Mutational analysis of a nanobody designed against a Gcp-like protein

The starting design was a 124-residue nanobody that lay with its CDR3 along a strand of the target, a Gcp-like domain-containing protein from Mycoplasmatota. All structures, and all gains and losses in binding, were computed rather than measured.

Target sequence: MNLFYDTCLDDLVIILFDQHFNLIAFKKIDKLNKKVDVVPKLTKDILDENNLNINNIKSFYLNIGPGSFTGSRIAVTYLKTIAQILKTDIYTTTSYLLINKQTKNHIIYLKSSKYSCYEIILDQNKNVISTSLIQNKQIDEINYTDLIYNFSNYLDIFTKVDNLENLKVMYFHEPQIGDIK

Starting nanobody: QVQLQESGGGLVQAGDSLRLSCAASGRTFSIGYMGWFRQAPGKEREFVAGIDWTDGKTHYADFVKGRFTISRDNVKNTVYLQMNSLKPEDTAVYYCAAEVQFRIDGGKYHSLYWGQGTQVTVSS

Backbone model:
């Protein structure tokens, strides 16, 4: 059994898959601001409903960001703690790799605030060339229906975490003093 | 709280057609996505076809494209699977699955519900 988590953007998404990444169950809450207590609760609910416990999970699959500062840390912190104890494997992807997989666009617009977004530009190898804060641009959103029902098509954008100490949230870039955009 | 009821399974011969139906019932819910999975003996459950309730877009597994057609009745919260040109390898229990949505404090909650399954047997 494998679990996927995305807490980085507006939604909370948890997906349960079998060993061949066939869909078993999922929990999603749209536009959830306070995810901290909800992530452990939904994890318990999805496991209990399927007669599983956490040590039955072979691997975690995780969006590490970029996204909301608090949201991006919740799943990383929660799953890192479990994996330290149970030695569960962790695989990671990013918000911009998820959108690139769905759209093939190398310019990705992710929400920063109500009126602004980050423009992220990818090279041909999907590495970030630049990140810029811009105004009044329509953001890209993850199509979670495609992700939930076709998850195996996304396996190529995940990278195994070889050393759990290297598991870190992917932030946008830090604003510098005097950097007004 | 939400129940899915499949019907239309049975025993048929290779080349025959069947139509499966699945109705969602219960109180205070809406459908986000609905579709069909199947499980043959000794195999894992696999996606067959689905339909997105918001825009009506359909999705099919590669092995069933051209033979099966998914459709819906929004008023009845019902999904249909028309299965044509059936083969012995289509023999399986067919499960209805639905993404059910309800409003909660702070958001809209989505969860996946499964029917009990309907047997389809295709003899050669």
């Amino acid at each position: 059994m494998n679990l996927f988590y995305d807490t980085c953007l507006d939604d909370l998404v948890i997906i349960l898959f079998d060993q061949h990444f066939n869909l078993i169950a999922f929990k999603k809450i749209d536009k959830l601001n306070k995810k901290v207590d909800v992530v452990p609760k939904l994890t318990k609910d999805i496991l209990d409903e399927n007669n599983l416990n956490i040590n039955n999970i072979k691997s975690f699959y995780l969006n590490i960001g970029p996204g909301s500062f608090t949201g991006s840390r919740i799943a990383v912190t929660y799953l890192k703690t479990i994996a330290q104890i149970l030695k569960t494997d962790i695989y990671t992807t990013t918000s911009y790799l998820l959108i690139n997989k769905q759209t093939k666009n190398h310019i990705i617009y992710l929400k920063s605030s109500k009126y602004s977004c980050y423009e992220i530009i990818l090279d041909q190898n999907k590495n970030v060339i630049s990140t810029s804060l811009i105004q009044n641009k329509q953001i890209d959103e993850i199509n979670y229906t495609d992700l939930i029902y076709n998850f195996s098509n996304y396996l190529d954008i995940f990278t195994k975490v070889d050393n759990l100490e290297n598991l870190k949230v992917m932030y946008f870039h830090e604003p510098q003093i005097g950097d007004i955009k | 709280q939400v129940q899915l009821q499949e019907s239309g399974g049975g025993l048929v011969q290779a080349g025959d057609s069947l139509r499966l139906s699945c109705a969602a019932s219960g109180r205070t819910f809406s459908i986000g996505y609905m579709g069909w999975f199947r499980q043959a003996p000794g195999k894992e459950r696999e996606f067959v076809a689905g339909i997105d309730w918001t825009d009506g877009k359909t999705h099919y597994a590669d092995f069933v494209k051209g033979r099966f057609t998914i459709s819906r009745d929004n008023v009845k919260n019902t999904v249909y699977l028309q299965m044509n040109s059936l083969k012995p390898e289509d023999t399986a229990v067919y499960y209805c699955a639905a993404e059910v949505q309800f409003r909660i404090d702070g958001g809209k909650y989505h969860s996946l519900y499964w029917g009990q399954g309907t047997q389809v047997t295709v003899s050669s």

Numbering is sequential along each chain and follows no antibody scheme. In CDR3, K108 and H110 made backbone hydrogen bonds with target D30 and K28, respectively, while Y109 and S111 hydrogen-bonded to target K27. Binder L112 rested on a hydrophobic patch formed by target L23, A25 and F26. Y33 in CDR1 lay against the target's helical residues T145 and Y149, and framework residues E44 and R45 met the target loop around H20 and N22.

The G107H/S111D variant, modelled with the target, was seemingly a stronger binder and became the baseline. Binder G107 had only grazed target D30, whereas histidine reached target L32. D111 turned the serine's hydrogen bond with target K27 into a salt bridge. Elsewhere, binder I104 lost contact with target I29, and binder Y109 with target K27. The added packing and charge pairing plausibly outweighed these losses, although neither mutation was tested alone.

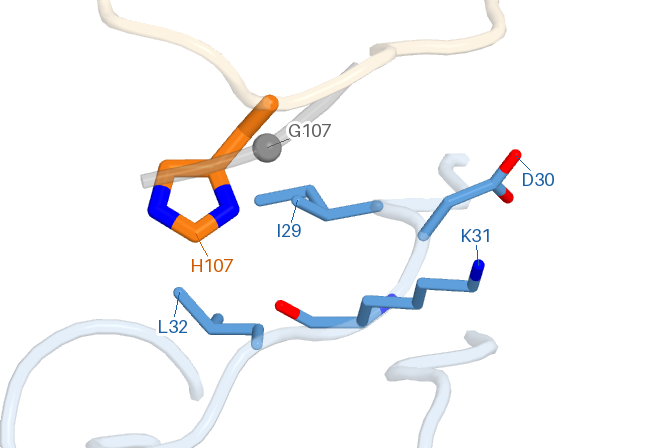
G107H beside target I29, D30, K31 and L32, with the old side chain gray, the new one orange and target residues blue. Throughout, dashed lines are the polar contacts of just the one model drawn; the discussion ignores those that don't recur across predictions.

For Y33K/E99F/D111P/L112A, computed binding was far weaker, and the nanobody could not be placed reliably. Proline removed the charge that paired with target K27, alanine shortened the side chain covering the hydrophobic patch, and lysine replaced the ring against target Y149. Any of these could have contributed.

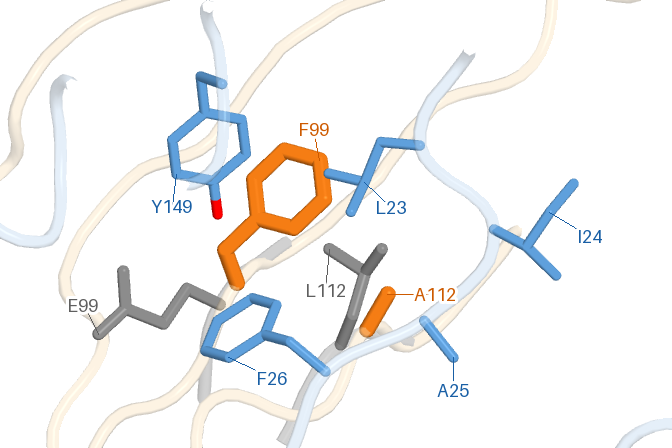
L112A and E99F, laid onto the earlier design's pose, near target L23, A25, F26 and Y149.

In the predictions, D111H/L112H appeared to compromise binding severely. No dependable complex emerged. Histidine is mostly uncharged and more polar than leucine, so it probably replaced neither the salt bridge nor the hydrophobic packing well.

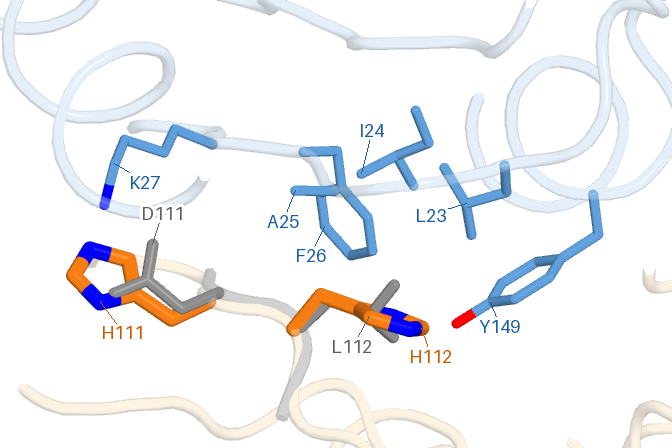
L112H and D111H with target L23 to K27 and Y149.

H110Y/D111T was modelled as a probable large impairment. Binder Y110 retained the histidine's contacts with target K28 and D30, while T111 offered target K27 a hydrogen bond in place of the salt bridge. Loss of charge was the visible difference, but the tyrosine may also have carried a cost.

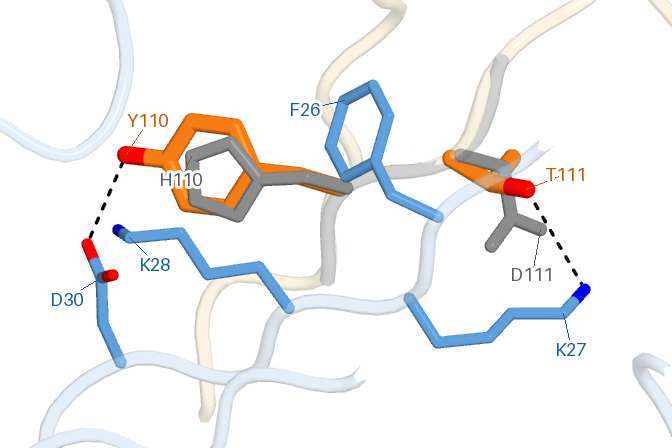
H110Y and D111T beside target F26, K27, K28 and D30.

The K108R/H110Y variant was seemingly a much weaker binder in the modelled complex. Both positions kept their backbone hydrogen bonds, Y110 added contact with target F26, and binder D111 gained packing against target K27. These contacts did not explain the decline.

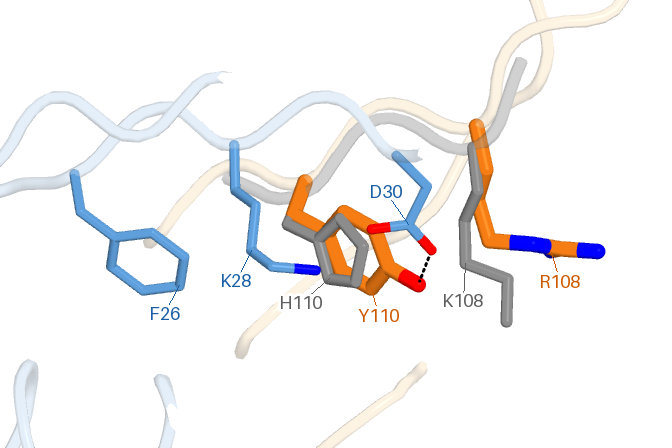
H110Y and K108R beside target F26, K28 and D30.

Computation gave far weaker binding for D111Q/L112W. Glutamine hydrogen-bonded to target K27 but could not form a salt bridge. Tryptophan covered the hydrophobic patch, reached target Y149 and gained a backbone hydrogen bond with target F26. However, binder Y33, E44 and R45 lost contacts with target T145, Q19 and N22, respectively, suggesting that the bulky ring may have shifted the nanobody.

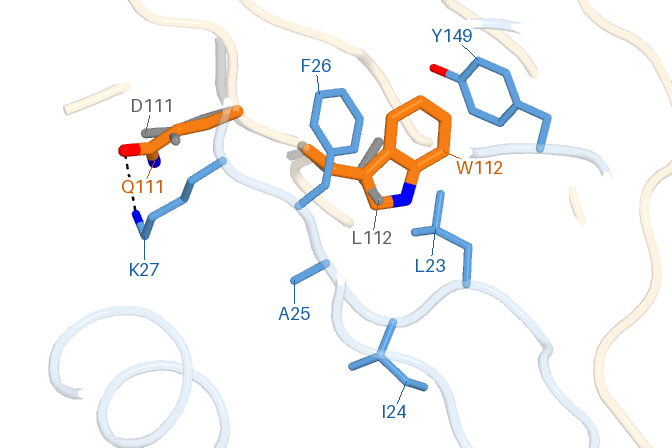
L112W and D111Q with target L23 to K27 and Y149.

According to the calculations, D52H/Y109V/H110E/L112I greatly compromised binding, leaving no trustworthy binding geometry. Glutamate at binder position 110 would put a negative charge beside target D30, the histidine's former hydrogen-bond partner. Repulsion was one possible cause, alongside altered packing at binder positions 109 and 112.

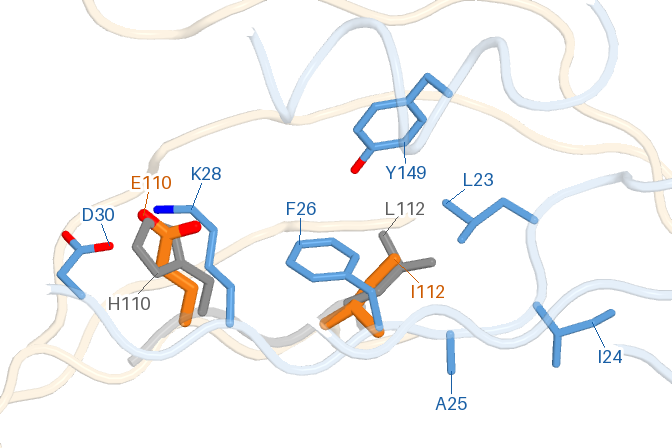
H110E and L112I near target L23, A25, F26, K28 and D30.

For K108R/Y109G/D111E/L112W, a large impairment was predicted. Glycine gave up most of the tyrosine's contact with target I29. Binder E111 kept the salt bridge to target K27, but its longer side chain approached the like-charged target E49. W112 again reached target Y149, and the framework hydrogen bonds to target Q19 and N22 again disappeared, consistent with displacement by the larger ring.

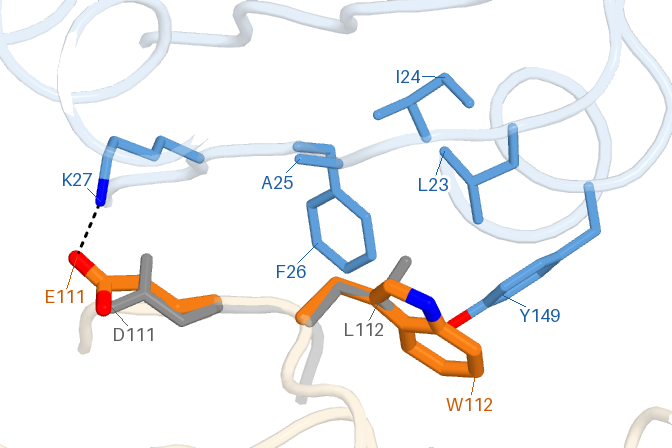
L112W and D111E with target L23 to K27 and Y149.

Modelled on the target, Y33F/K108Y seemed a much weaker binder. F33 still lay against target T145 and Y149, Y108 kept the contacts with target D30, and binder E99 gained a hydrogen bond to target Y149. The nanobody had lost a hydroxyl at one site and a positive charge at the other, but its contacts revealed no clear cause.

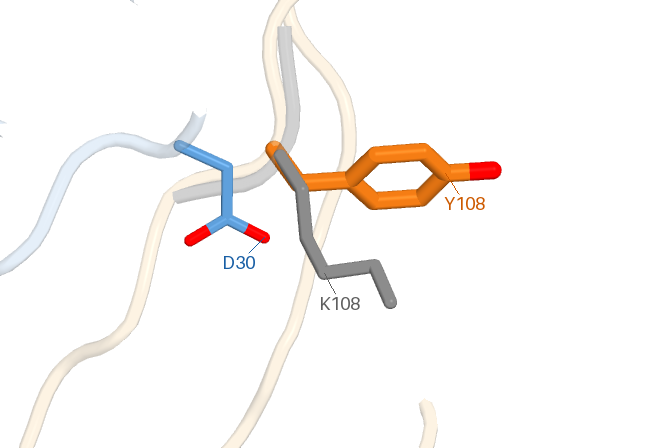
K108Y beside target D30.

Binding computed for Y33F/K108S/D111E/L112Y was far weaker, and the orientation of the nanobody was uncertain. Larger side chains facing target K27 and the hydrophobic patch may have fitted poorly, although their effects could not be separated from those of the other two mutations.

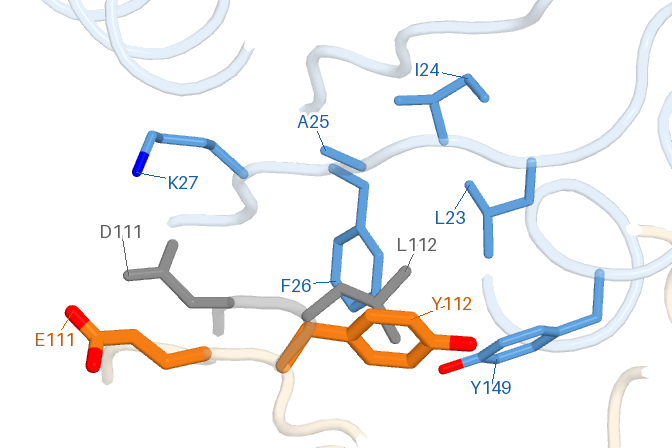
L112Y and D111E with target L23 to K27 and Y149.

In the models, D52E/Y109F/D111T/L112F appeared to weaken binding sharply. Without a reliable complex, the new contacts could not be assessed. Losing the charge opposite target K27 and placing a rigid ring in the leucine's site were both plausible liabilities.

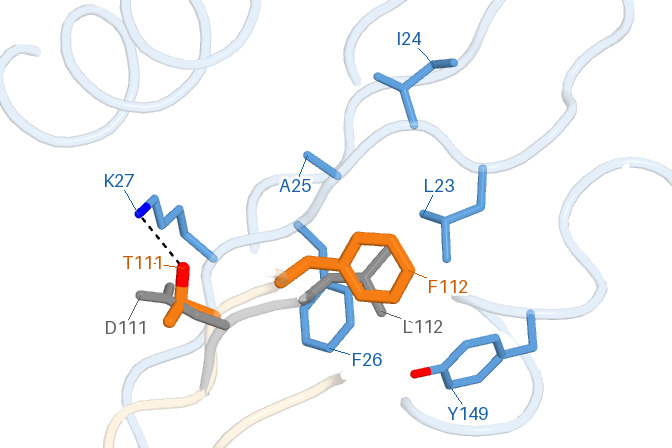
L112F and D111T with target L23 to K27 and Y149.

The prediction for Y109V/H110Y was a probable severe impairment, with no well-defined placement. Valine may have been too short to cover target I29 as tyrosine had. H110Y had now accompanied large losses with three different partner mutations, which cast suspicion on it without isolating it.

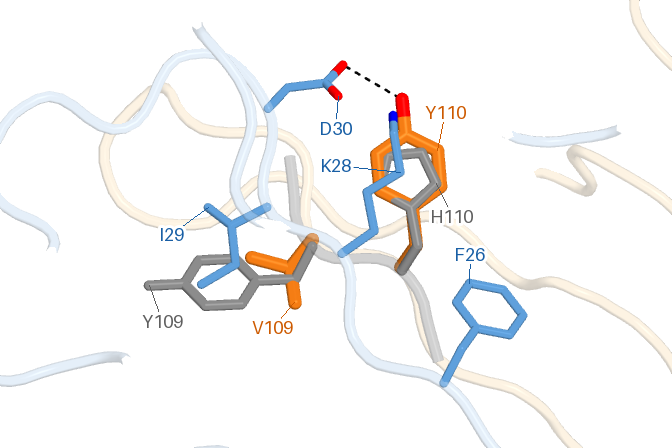
H110Y and Y109V near target F26, K28, I29 and D30.

The D52E/F102R variant was seemingly a stronger binder when modelled, and both mutations entered the baseline. In CDR2, D52 had scarcely reached target T145, whereas glutamate, one methylene longer, settled against it. Binder position 102 made no persistent target contact before or after. The extra reach may have helped, but an indirect effect of R102 remained possible, and D52E had not rescued the earlier variant that contained it.

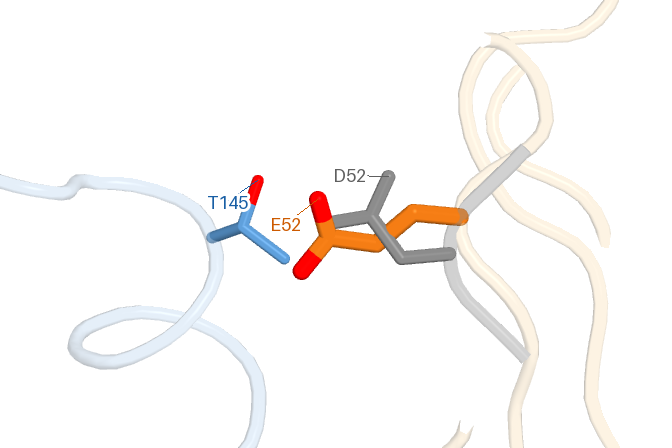
D52E beside target T145.

For Y33L/Y109L/D111N/L112F, computed binding fell far below the new baseline, and no credible complex was obtained. The mutations removed the rings facing target Y149 and I29, neutralized the partner of target K27 and enlarged the residue on the hydrophobic patch, probably disturbing several anchors at once.

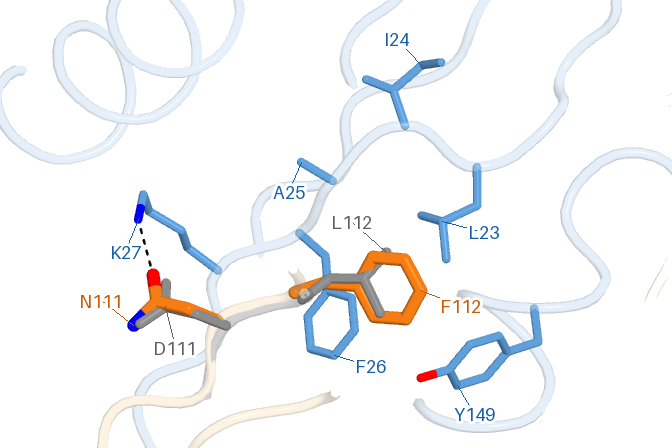
L112F and D111N with target L23 to K27 and Y149.

According to the predictions, H110P/D111W greatly compromised binding, and the docking was unresolved. Binder H110 had contacted target F26, K28 and D30. Proline lacks a backbone amide hydrogen and could have disrupted the pairing with target K28, while tryptophan could not preserve the salt bridge.

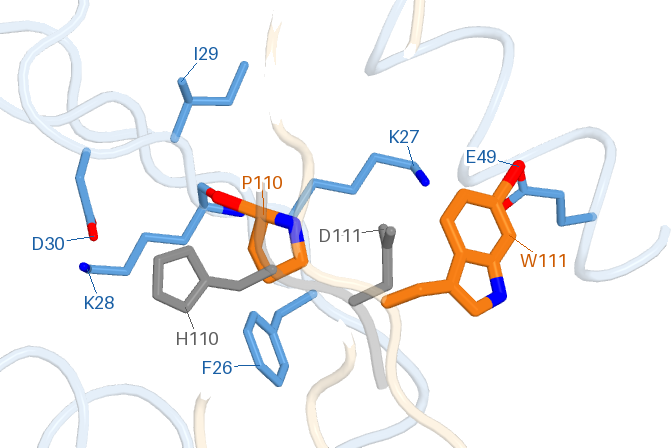
H110P and D111W near target F26 to D30 and E49.

T28G/T54S/T58A/Q101V was computed to be a probable improvement and was retained. None of these binder positions, spread over the three CDRs, touched the target consistently before or after mutation. The contacts therefore offered no explanation, although a change in loop conformation was conceivable.

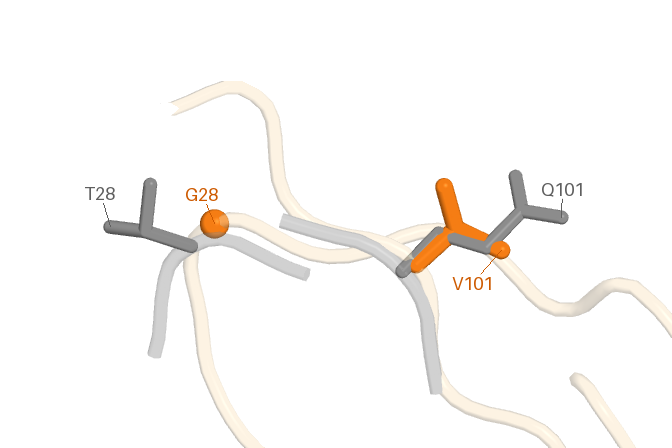
Binder mutations T28G and Q101V, with no target residue near enough to be drawn.

This last variant was the best overall, carrying T28G, D52E, T54S, T58A, Q101V, F102R, G107H and S111D. It was predicted to bind far better than the starting design, with a confidently modelled interface.

Final nanobody: QVQLQESGGGLVQAGDSLRLSCAASGRGFSIGYMGWFRQAPGKEREFVAGIEWSDGKAHYADFVKGRFTISRDNVKNTVYLQMNSLKPEDTAVYYCAAEVVRRIDGHKYHDLYWGQGTQVTVSS

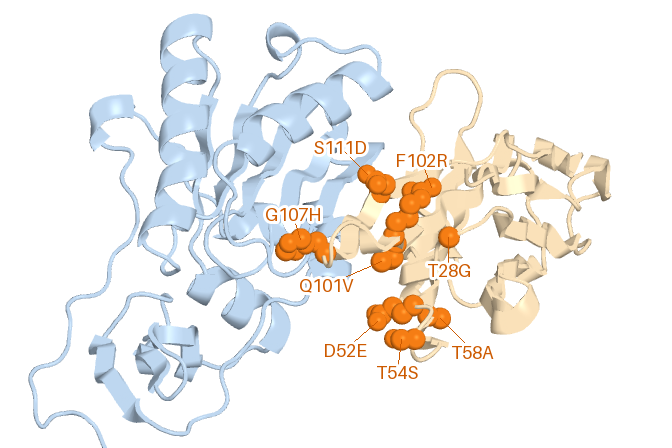
The final complex, with the target pale blue, the binder pale orange and side chains that differ from the start shown as orange spheres.

Overall, the predictions favored a CDR3 whose backbone paired with target D30 and K28 through K108 and H110, with the histidine also hydrogen-bonding to target D30. They favored a short acidic side chain at binder position 111 opposite target K27, leucine at 112 on target L23, A25 and F26, and tyrosines at 109 against target I29 and at 33 against target T145 and Y149. At the edges of the final interface, binder H107 lay against target I29 and L32 and hydrogen-bonded to the backbone of target D30 and K31, while binder E52 reached target T145.

The predictions disfavored variants that neutralized or lengthened binder D111, changed the size, shape or polarity of L112, or replaced Y33, K108, Y109 or H110, even when contacts were added. Because mutations always came in groups, these individual preferences remained inferences. Once the salt bridge was present, predicted gains came only from variants that left this core intact and changed its periphery.